Researcher: The target is the transcriptional antiterminator Rof from Pseudomonadota: MRDYVPLYIPIACVEHERLEFAVLRRQKLSLSLRDESGNVRTLNALPTDVATRDQAEWLTYREDSGEVGVVRLDRIQSAKPA

The starting antibody Fv, numbered sequentially along each chain, is: VH: QVQLQESGPGLVAPSQSLSITCTVSGFLLDDDTFNWVRQPPGKGLEWLGMIFPEGKTSYNSALKSRLSISKDNSKSQVFLKMNSLHTDDTARYYCARDDGIGLGYWGQGTTVTVSS VL: DIVLTQSPASLSASVGETVTITCRASGNVAFYLAWYQQKQGKSPQLLVYYADNLADGVPSRFSGSGSGTQYSLKINSLQPDDFGSYYCQHRGLVSTFGGGTKLEIK

In silico complex, binder last:
Amino acid sequence: MRDYVPLYIPIACVEHERLEFAVLRRQKLSLSLRDESGNVRTLNALPTDVATRDQAEWLTYREDSGEVGVVRLDRIQSAKPA
Amino acid sequence: QVQLQESGPGLVAPSQSLSITCTVSGFLLDDDTFNWVRQPPGKGLEWLGMIFPEGKTSYNSALKSRLSISKDNSKSQVFLKMNSLHTDDTARYYCARDDGIGLGYWGQGTTVTVSS
Amino acid sequence: DIVLTQSPASLSASVGETVTITCRASGNVAFYLAWYQQKQGKSPQLLVYYADNLADGVPSRFSGSGSGTQYSLKINSLQPDDFGSYYCQHRGLVSTFGGGTKLEIK
Repeated sequence: MRDYVPLYIPIACVEHERLEFAVLRRQKLSLSLRDESGNVRTLNALPTDVATRDQAEWLTYREDSGEVGVVRLDRIQSAKPA
Repeated sequence: QVQLQESGPGLVAPSQSLSITCTVSGFLLDDDTFNWVRQPPGKGLEWLGMIFPEGKTSYNSALKSRLSISKDNSKSQVFLKMNSLHTDDTARYYCARDDGIGLGYWGQGTTVTVSS
Repeated sequence: DIVLTQSPASLSASVGETVTITCRASGNVAFYLAWYQQKQGKSPQLLVYYADNLADGVPSRFSGSGSGTQYSLKINSLQPDDFGSYYCQHRGLVSTFGGGTKLEIK
């Protein structure tokens, strides 16, 4: 029996394009992010990159504190202009 | 105070090229996205393209083969070039700054007439 | 590219009336829709961003709404200063404008 690992299910193409657009225009976002427990937190951050790796798609972002975060795109509940 | 001012040739013959300069003050050009929009007389707005802070560009698909957008951050200028002009390219040409939410700052526009 | 169809293309209304202008997109624009006002002889001005947020300085009698492919701009208690043309815009890697709506005051 082959080991089955839950895979990232890609988000809609229009949502992926919105994040790329924000990166390209250096747009700060208000991000609502869902953690592993299903809890949602909101933060303001500058998206800096969207990348595919490890069979998933990821957003890299920088908070005003200078802290860098990375989130899988399907864990972003909303991304609005900040 | 943010200001954008377009400067262009006024009258251009068909088949020639159009060059328009947008001079920007009040903002750092290298942190903003700038758009070009035109409006033929008595008609609606038509998006032409934009240039991102890092210098990448995107264009209206129907016009892409004739358009080139560039900028010079040291002069605070954004440039539009359009080749192979037709009389249908007669319009008022605007530059506009995307302030992260939309096109919040517009120049007054410059009229370009394409006529023999 | 997304095609935006505005309705109506023109309308006449009296001061004090409420009007609604619609914008239909050929595909889901996911709230990435803005509204602009252009008074005759002037540059466009941003009214609404992200479908339902008023730009700074825009009177509260303006409101935007919608989702998916269907969006509206509503102007309550129409004032003489409100006449002109209105455009919706989809903001994306390729941007598009609607065809415009000319609002004339009777």

Modeller: All structures and outcomes here are model predictions, not experimental measurements.

Researcher: What does heavy-chain F52D + light-chain Y50V do?

Modeller: Predicted affinity falls sharply. In the starting design, Phe52 in CDR-H2 rests against the target's helical Phe21, Leu24 and Arg25, while Tyr50 in CDR-L2 covers its strand residues Lys80 and Pro81. Losing both rings plausibly costs too much nonpolar contact, but the mutant has no reliable placement to inspect.

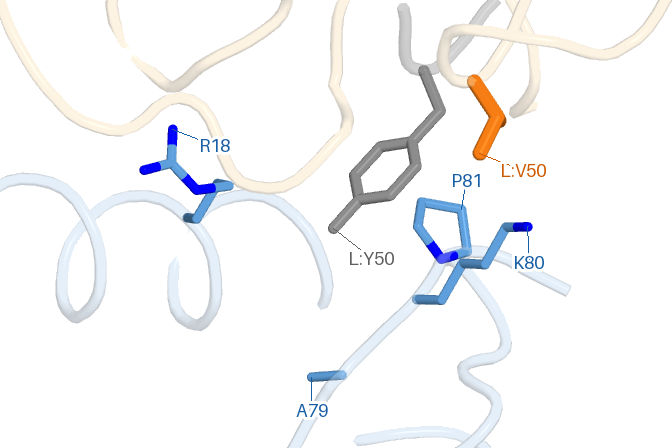
Light-chain Y50V near target Arg18, Lys80 and Pro81, with the old side chain gray, the new one orange and target residues blue. In every panel, a dashed line is a polar contact in that particular model; the text counts only contacts that most of the models share.

Researcher: And heavy-chain T33G + light-chain V94L?

Modeller: This scores far below the parent sequence, and its binding position is uncertain. Thr33 in CDR-H1 only grazes target Arg25, and Val94 in CDR-L3 has no consistent contact, so the contacts don't explain the drop.

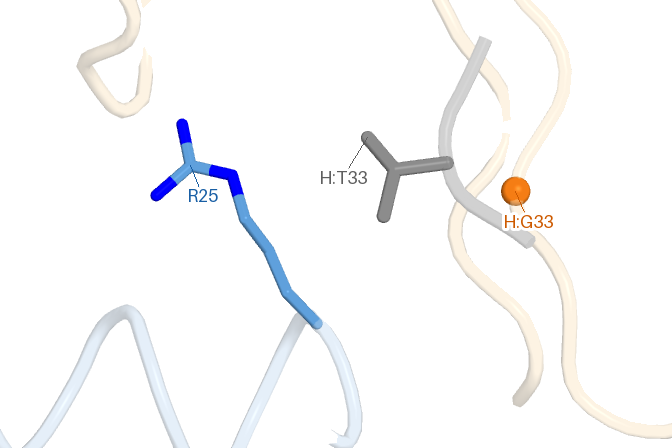
Heavy-chain T33G near target Arg25.

Researcher: How about heavy-chain T33V + F52L?

Modeller: It is expected to reduce affinity. Val33 grazes target Arg25 as threonine does, but Leu52 keeps only Arg25, giving up Phe21 and Leu24. Thinner coverage of the helix may outweigh gains such as a salt bridge from heavy-chain Asp98 to Arg25.

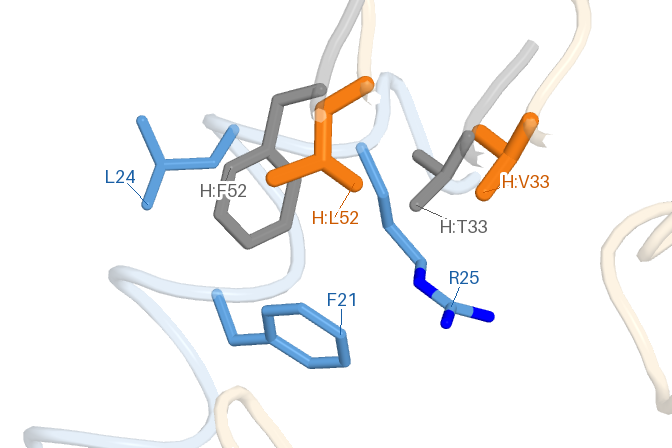
Heavy-chain T33V + F52L near target Phe21, Leu24 and Arg25.

Researcher: What about heavy-chain F52L + light-chain Y50P?

Modeller: Predicted affinity is about level, and the parent sequence stays. The antibody shifts, with Leu52 now reaching target Phe21, Leu24 and Arg25, and Pro50 meeting Pro81 and Ala82. Light-chain Phe31 takes over the contact with target Lys80. Neither ring seems indispensable if the interface can rearrange.

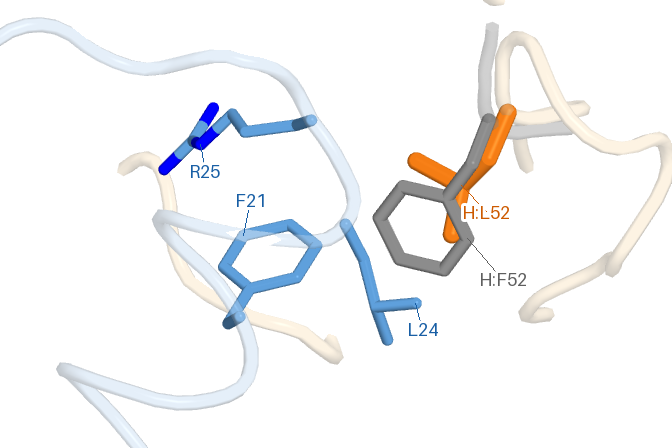
Heavy-chain F52L near target Phe21, Leu24 and Arg25.

Researcher: How does light-chain Y50K + L93A fare?

Modeller: A large fall in affinity is predicted, with no dependable arrangement of the complex. Lysine may be unwelcome near target Lys80, and alanine is probably too short to replace Leu93 of CDR-L3 against target Glu17 and Phe21.

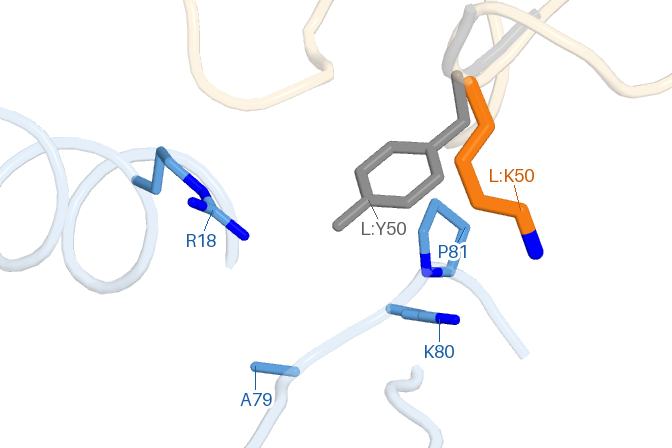
Light-chain Y50K, laid onto the earlier design's pose, near target Arg18, Lys80 and Pro81.

Researcher: What happens with light-chain V29I + R91V?

Modeller: Predicted affinity rises, and this becomes the parent sequence. Arg91 in CDR-L3 puts a positive charge near target Arg25, whereas Val91 nestles against Phe21 and hydrogen-bonds to Arg18 through its backbone. Ile29 in CDR-L1 also makes a backbone bond to Arg18, where valine has no steady contact. Heavy-chain Asp98 now forms a salt bridge with target Arg25. Relief of repulsion is a likely contributor, though the changes aren't tested separately.

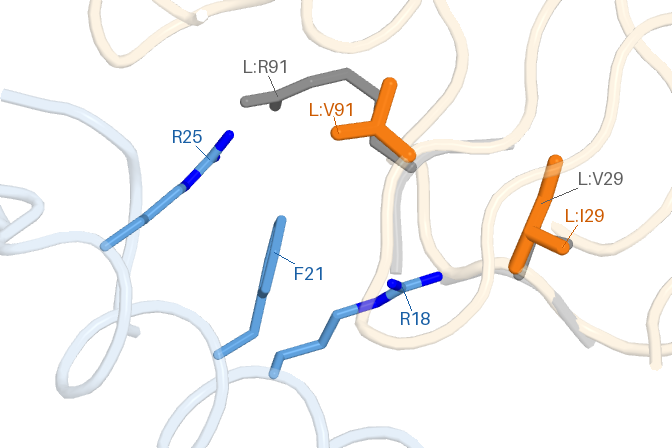
Light-chain V29I + R91V near target Arg18, Phe21 and Arg25.

Researcher: And light-chain H90Y + L93W?

Modeller: The mutant scores below the parent sequence. His90 in CDR-L3 hydrogen-bonds to target Arg18, and tyrosine loses that link. Trp93 lies against Leu24 instead of Glu17 and Phe21. The larger rings may not fit where their predecessors sit.

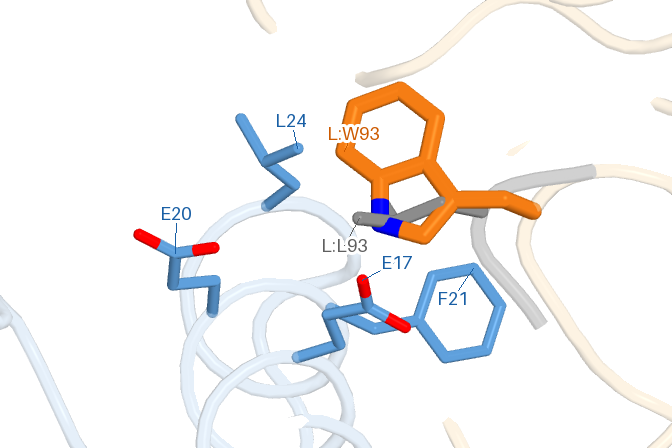
Light-chain L93W near target Glu17, Glu20, Phe21 and Leu24.

Researcher: What does heavy-chain D30E + light-chain G92A give?

Modeller: It is expected to enhance affinity, and both changes carry forward. Glu30 in CDR-H1 only brushes target Arg26, losing aspartate's backbone hydrogen bond. Ala92 in CDR-L3 skims Phe21, where glycine skims Arg18 too. Meanwhile, light-chain Asn28 gains a backbone bond to target Arg18. Alanine might steady its loop, but the contacts give no clear explanation.

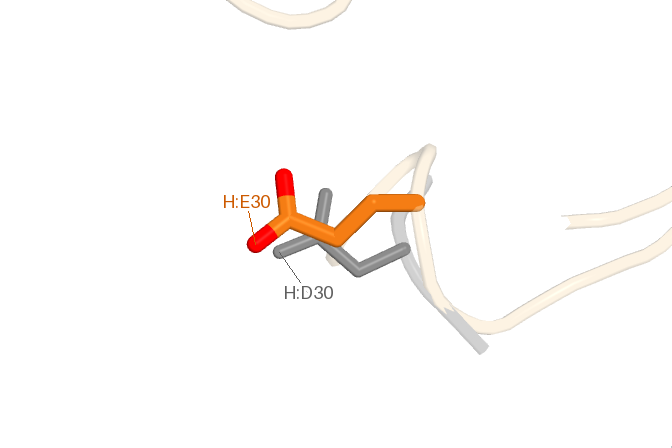
Heavy-chain D30E, with no target residue close enough to be drawn.

Researcher: How about heavy-chain F52H + light-chain A92V?

Modeller: Predicted affinity falls steeply. The more polar His52 holds target Phe21 and Leu24 but loses Arg25. Val92 makes only glancing contact with Glu17 and Phe21. Light-chain Tyr32 picks up target Val14 and Glu15, while Asn28 loses its bond to Arg18, suggesting that the light chain sits differently.

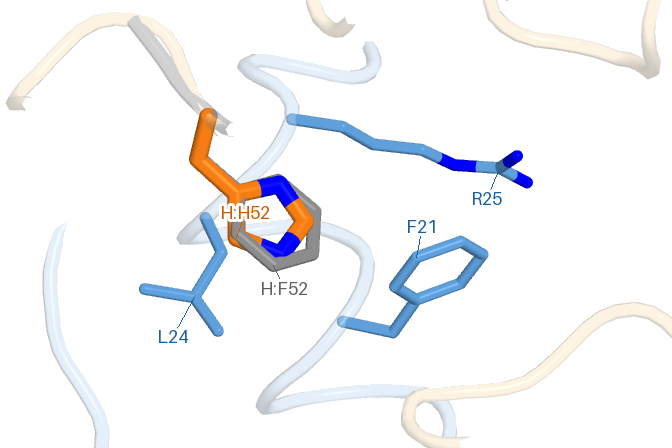
Heavy-chain F52H near target Phe21, Leu24 and Arg25.

Researcher: And heavy-chain F52I + light-chain Y32L?

Modeller: This pair is expected to reduce affinity. Leu32 in CDR-L1 lies against target Arg18 as tyrosine does, but Ile52 retains only Leu24. Light-chain Val91 also loses target Phe21, and the Asn28 bond goes. Leaving Phe21 less covered may be the cost.

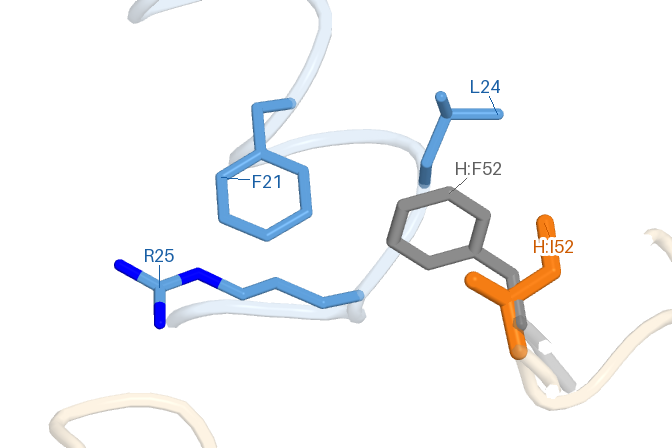
Heavy-chain F52I near target Phe21, Leu24 and Arg25.

Researcher: What about light-chain A92I + L93H?

Modeller: It scores below the parent sequence. Ile92 makes fuller contact than alanine, with target Glu17 and Phe21, while His93 keeps Phe21 but drops Glu17. Light-chain Asn28 again loses target Arg18, and heavy-chain Lys56 leaves Leu24. Extra bulk at 92 may disturb its surroundings.

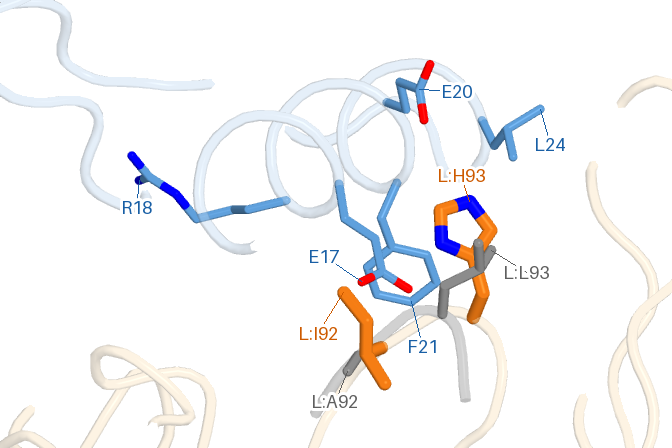
Light-chain A92I + L93H near target Glu17, Arg18, Phe21 and Leu24.

Researcher: How does light-chain Y50F + A92P do?

Modeller: Predicted affinity falls a long way. Phe50 preserves tyrosine's contacts with target Lys80 and Pro81 and adds Arg18. Pro92 only skims Glu17 and Phe21, and the Asn28 bond disappears once more. Proline may distort CDR-L3, though the missing tyrosine hydroxyl could also matter.

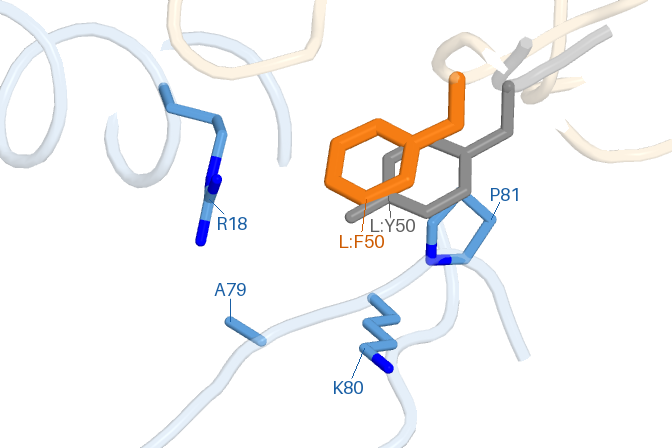
Light-chain Y50F near target Arg18, Lys80 and Pro81.

Researcher: And heavy-chain P53E + K56Y?

Modeller: Affinity is expected to fall. In CDR-H2, Pro53 sits against target Arg26, which glutamate hardly reaches despite its complementary charge. Tyr56 contacts Leu24 just as lysine does. Proline's fit or rigidity may be worth more here than another acid.

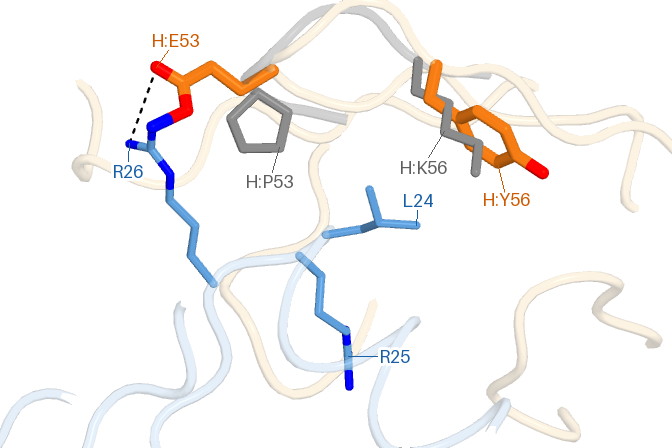
Heavy-chain P53E + K56Y near target Leu24, Arg25 and Arg26.

Researcher: What does heavy-chain D32T + G100L do?

Modeller: It scores above the parent sequence and replaces it. Position 32 in CDR-H1 has no lasting target contact either way. In CDR-H3, Gly100's backbone bond to target Gln27 gives way to leucine lying along Arg25 and Gln27, plausibly burying their nonpolar stems. Heavy-chain Lys56 gains a salt bridge with target Glu20. In the light chain, Tyr32 gains target Pro81, while Tyr50 loses Lys80 and Leu93 loses Glu17. Neither change can take sole credit.

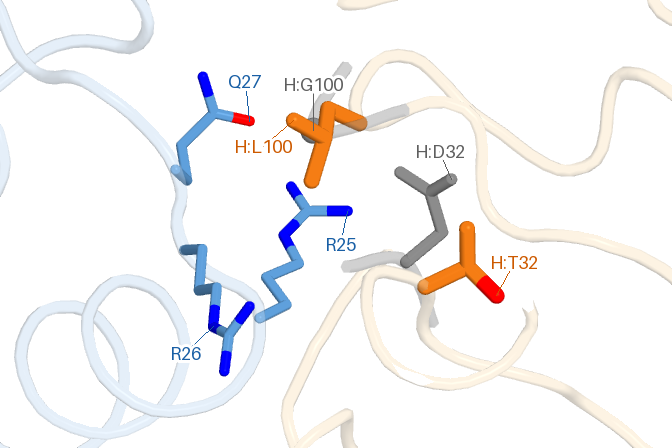
Heavy-chain D32T + G100L near target Arg25, Arg26 and Gln27.

Researcher: And light-chain Y50T + L93D?

Modeller: Predicted affinity drops heavily. Thr50 scarcely reaches target Pro81. Asp93 still meets Phe21, but brings a negative charge near Glu20, probably a poor match. The heavy chain also loses the Lys56 salt bridge and Leu100's contacts.

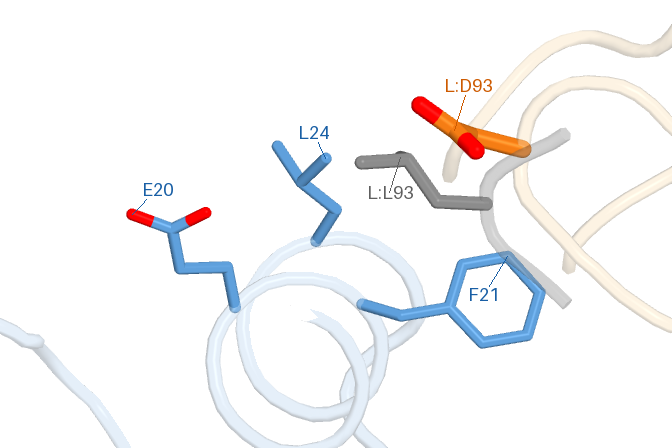
Light-chain L93D near target Glu20, Phe21 and Leu24.

Researcher: Which design comes out best overall?

Modeller: The one carrying heavy-chain D30E + D32T + G100L and light-chain V29I + R91V + G92A. It scores far above the start, with a confidently predicted interface: VH: QVQLQESGPGLVAPSQSLSITCTVSGFLLEDTTFNWVRQPPGKGLEWLGMIFPEGKTSYNSALKSRLSISKDNSKSQVFLKMNSLHTDDTARYYCARDDLIGLGYWGQGTTVTVSS VL: DIVLTQSPASLSASVGETVTITCRASGNIAFYLAWYQQKQGKSPQLLVYYADNLADGVPSRFSGSGSGTQYSLKINSLQPDDFGSYYCQHVALVSTFGGGTKLEIK

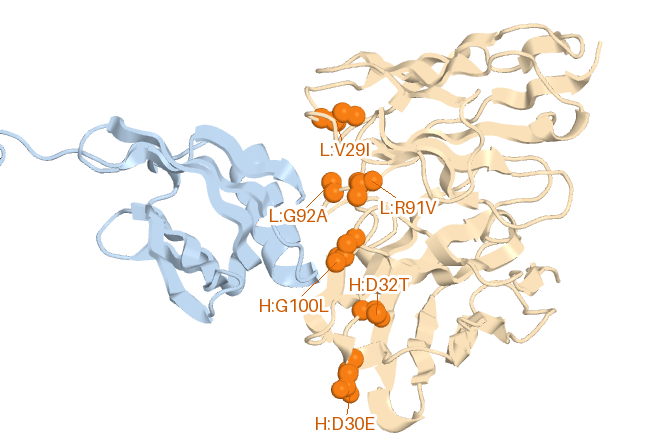
The whole final complex, with the target pale blue, the binder pale orange and side chains that differ from the start as orange spheres.

Researcher: What does this target want from a binder?

Modeller: The predictions favor nonpolar cover for the target's helix around Phe21, supplied by heavy-chain Met50 and Phe52 and light-chain Val91 and Leu93. Phe52 also spans target Leu24 and Arg25, and leucine matches it only in a shifted complex.

Around that core, they favor complementary charges on the heavy chain: Asp31 and Glu54 for target Arg26, Asp98 for Arg25, and Lys56 for Glu20. Heavy-chain Pro53 adds close contact with target Arg26, and Leu100 with Arg25 and Gln27. On the light chain, Tyr32 and Tyr50 cover target Pro81, while Tyr32 and the Asn28 backbone hold Arg18.

The predictions discourage a positive charge at light-chain 91, anything larger than alanine at 92, replacing Leu93, and polar residues at heavy-chain 52 or light-chain 50. Since every mutant pairs its changes, these preferences for single positions remain inferences.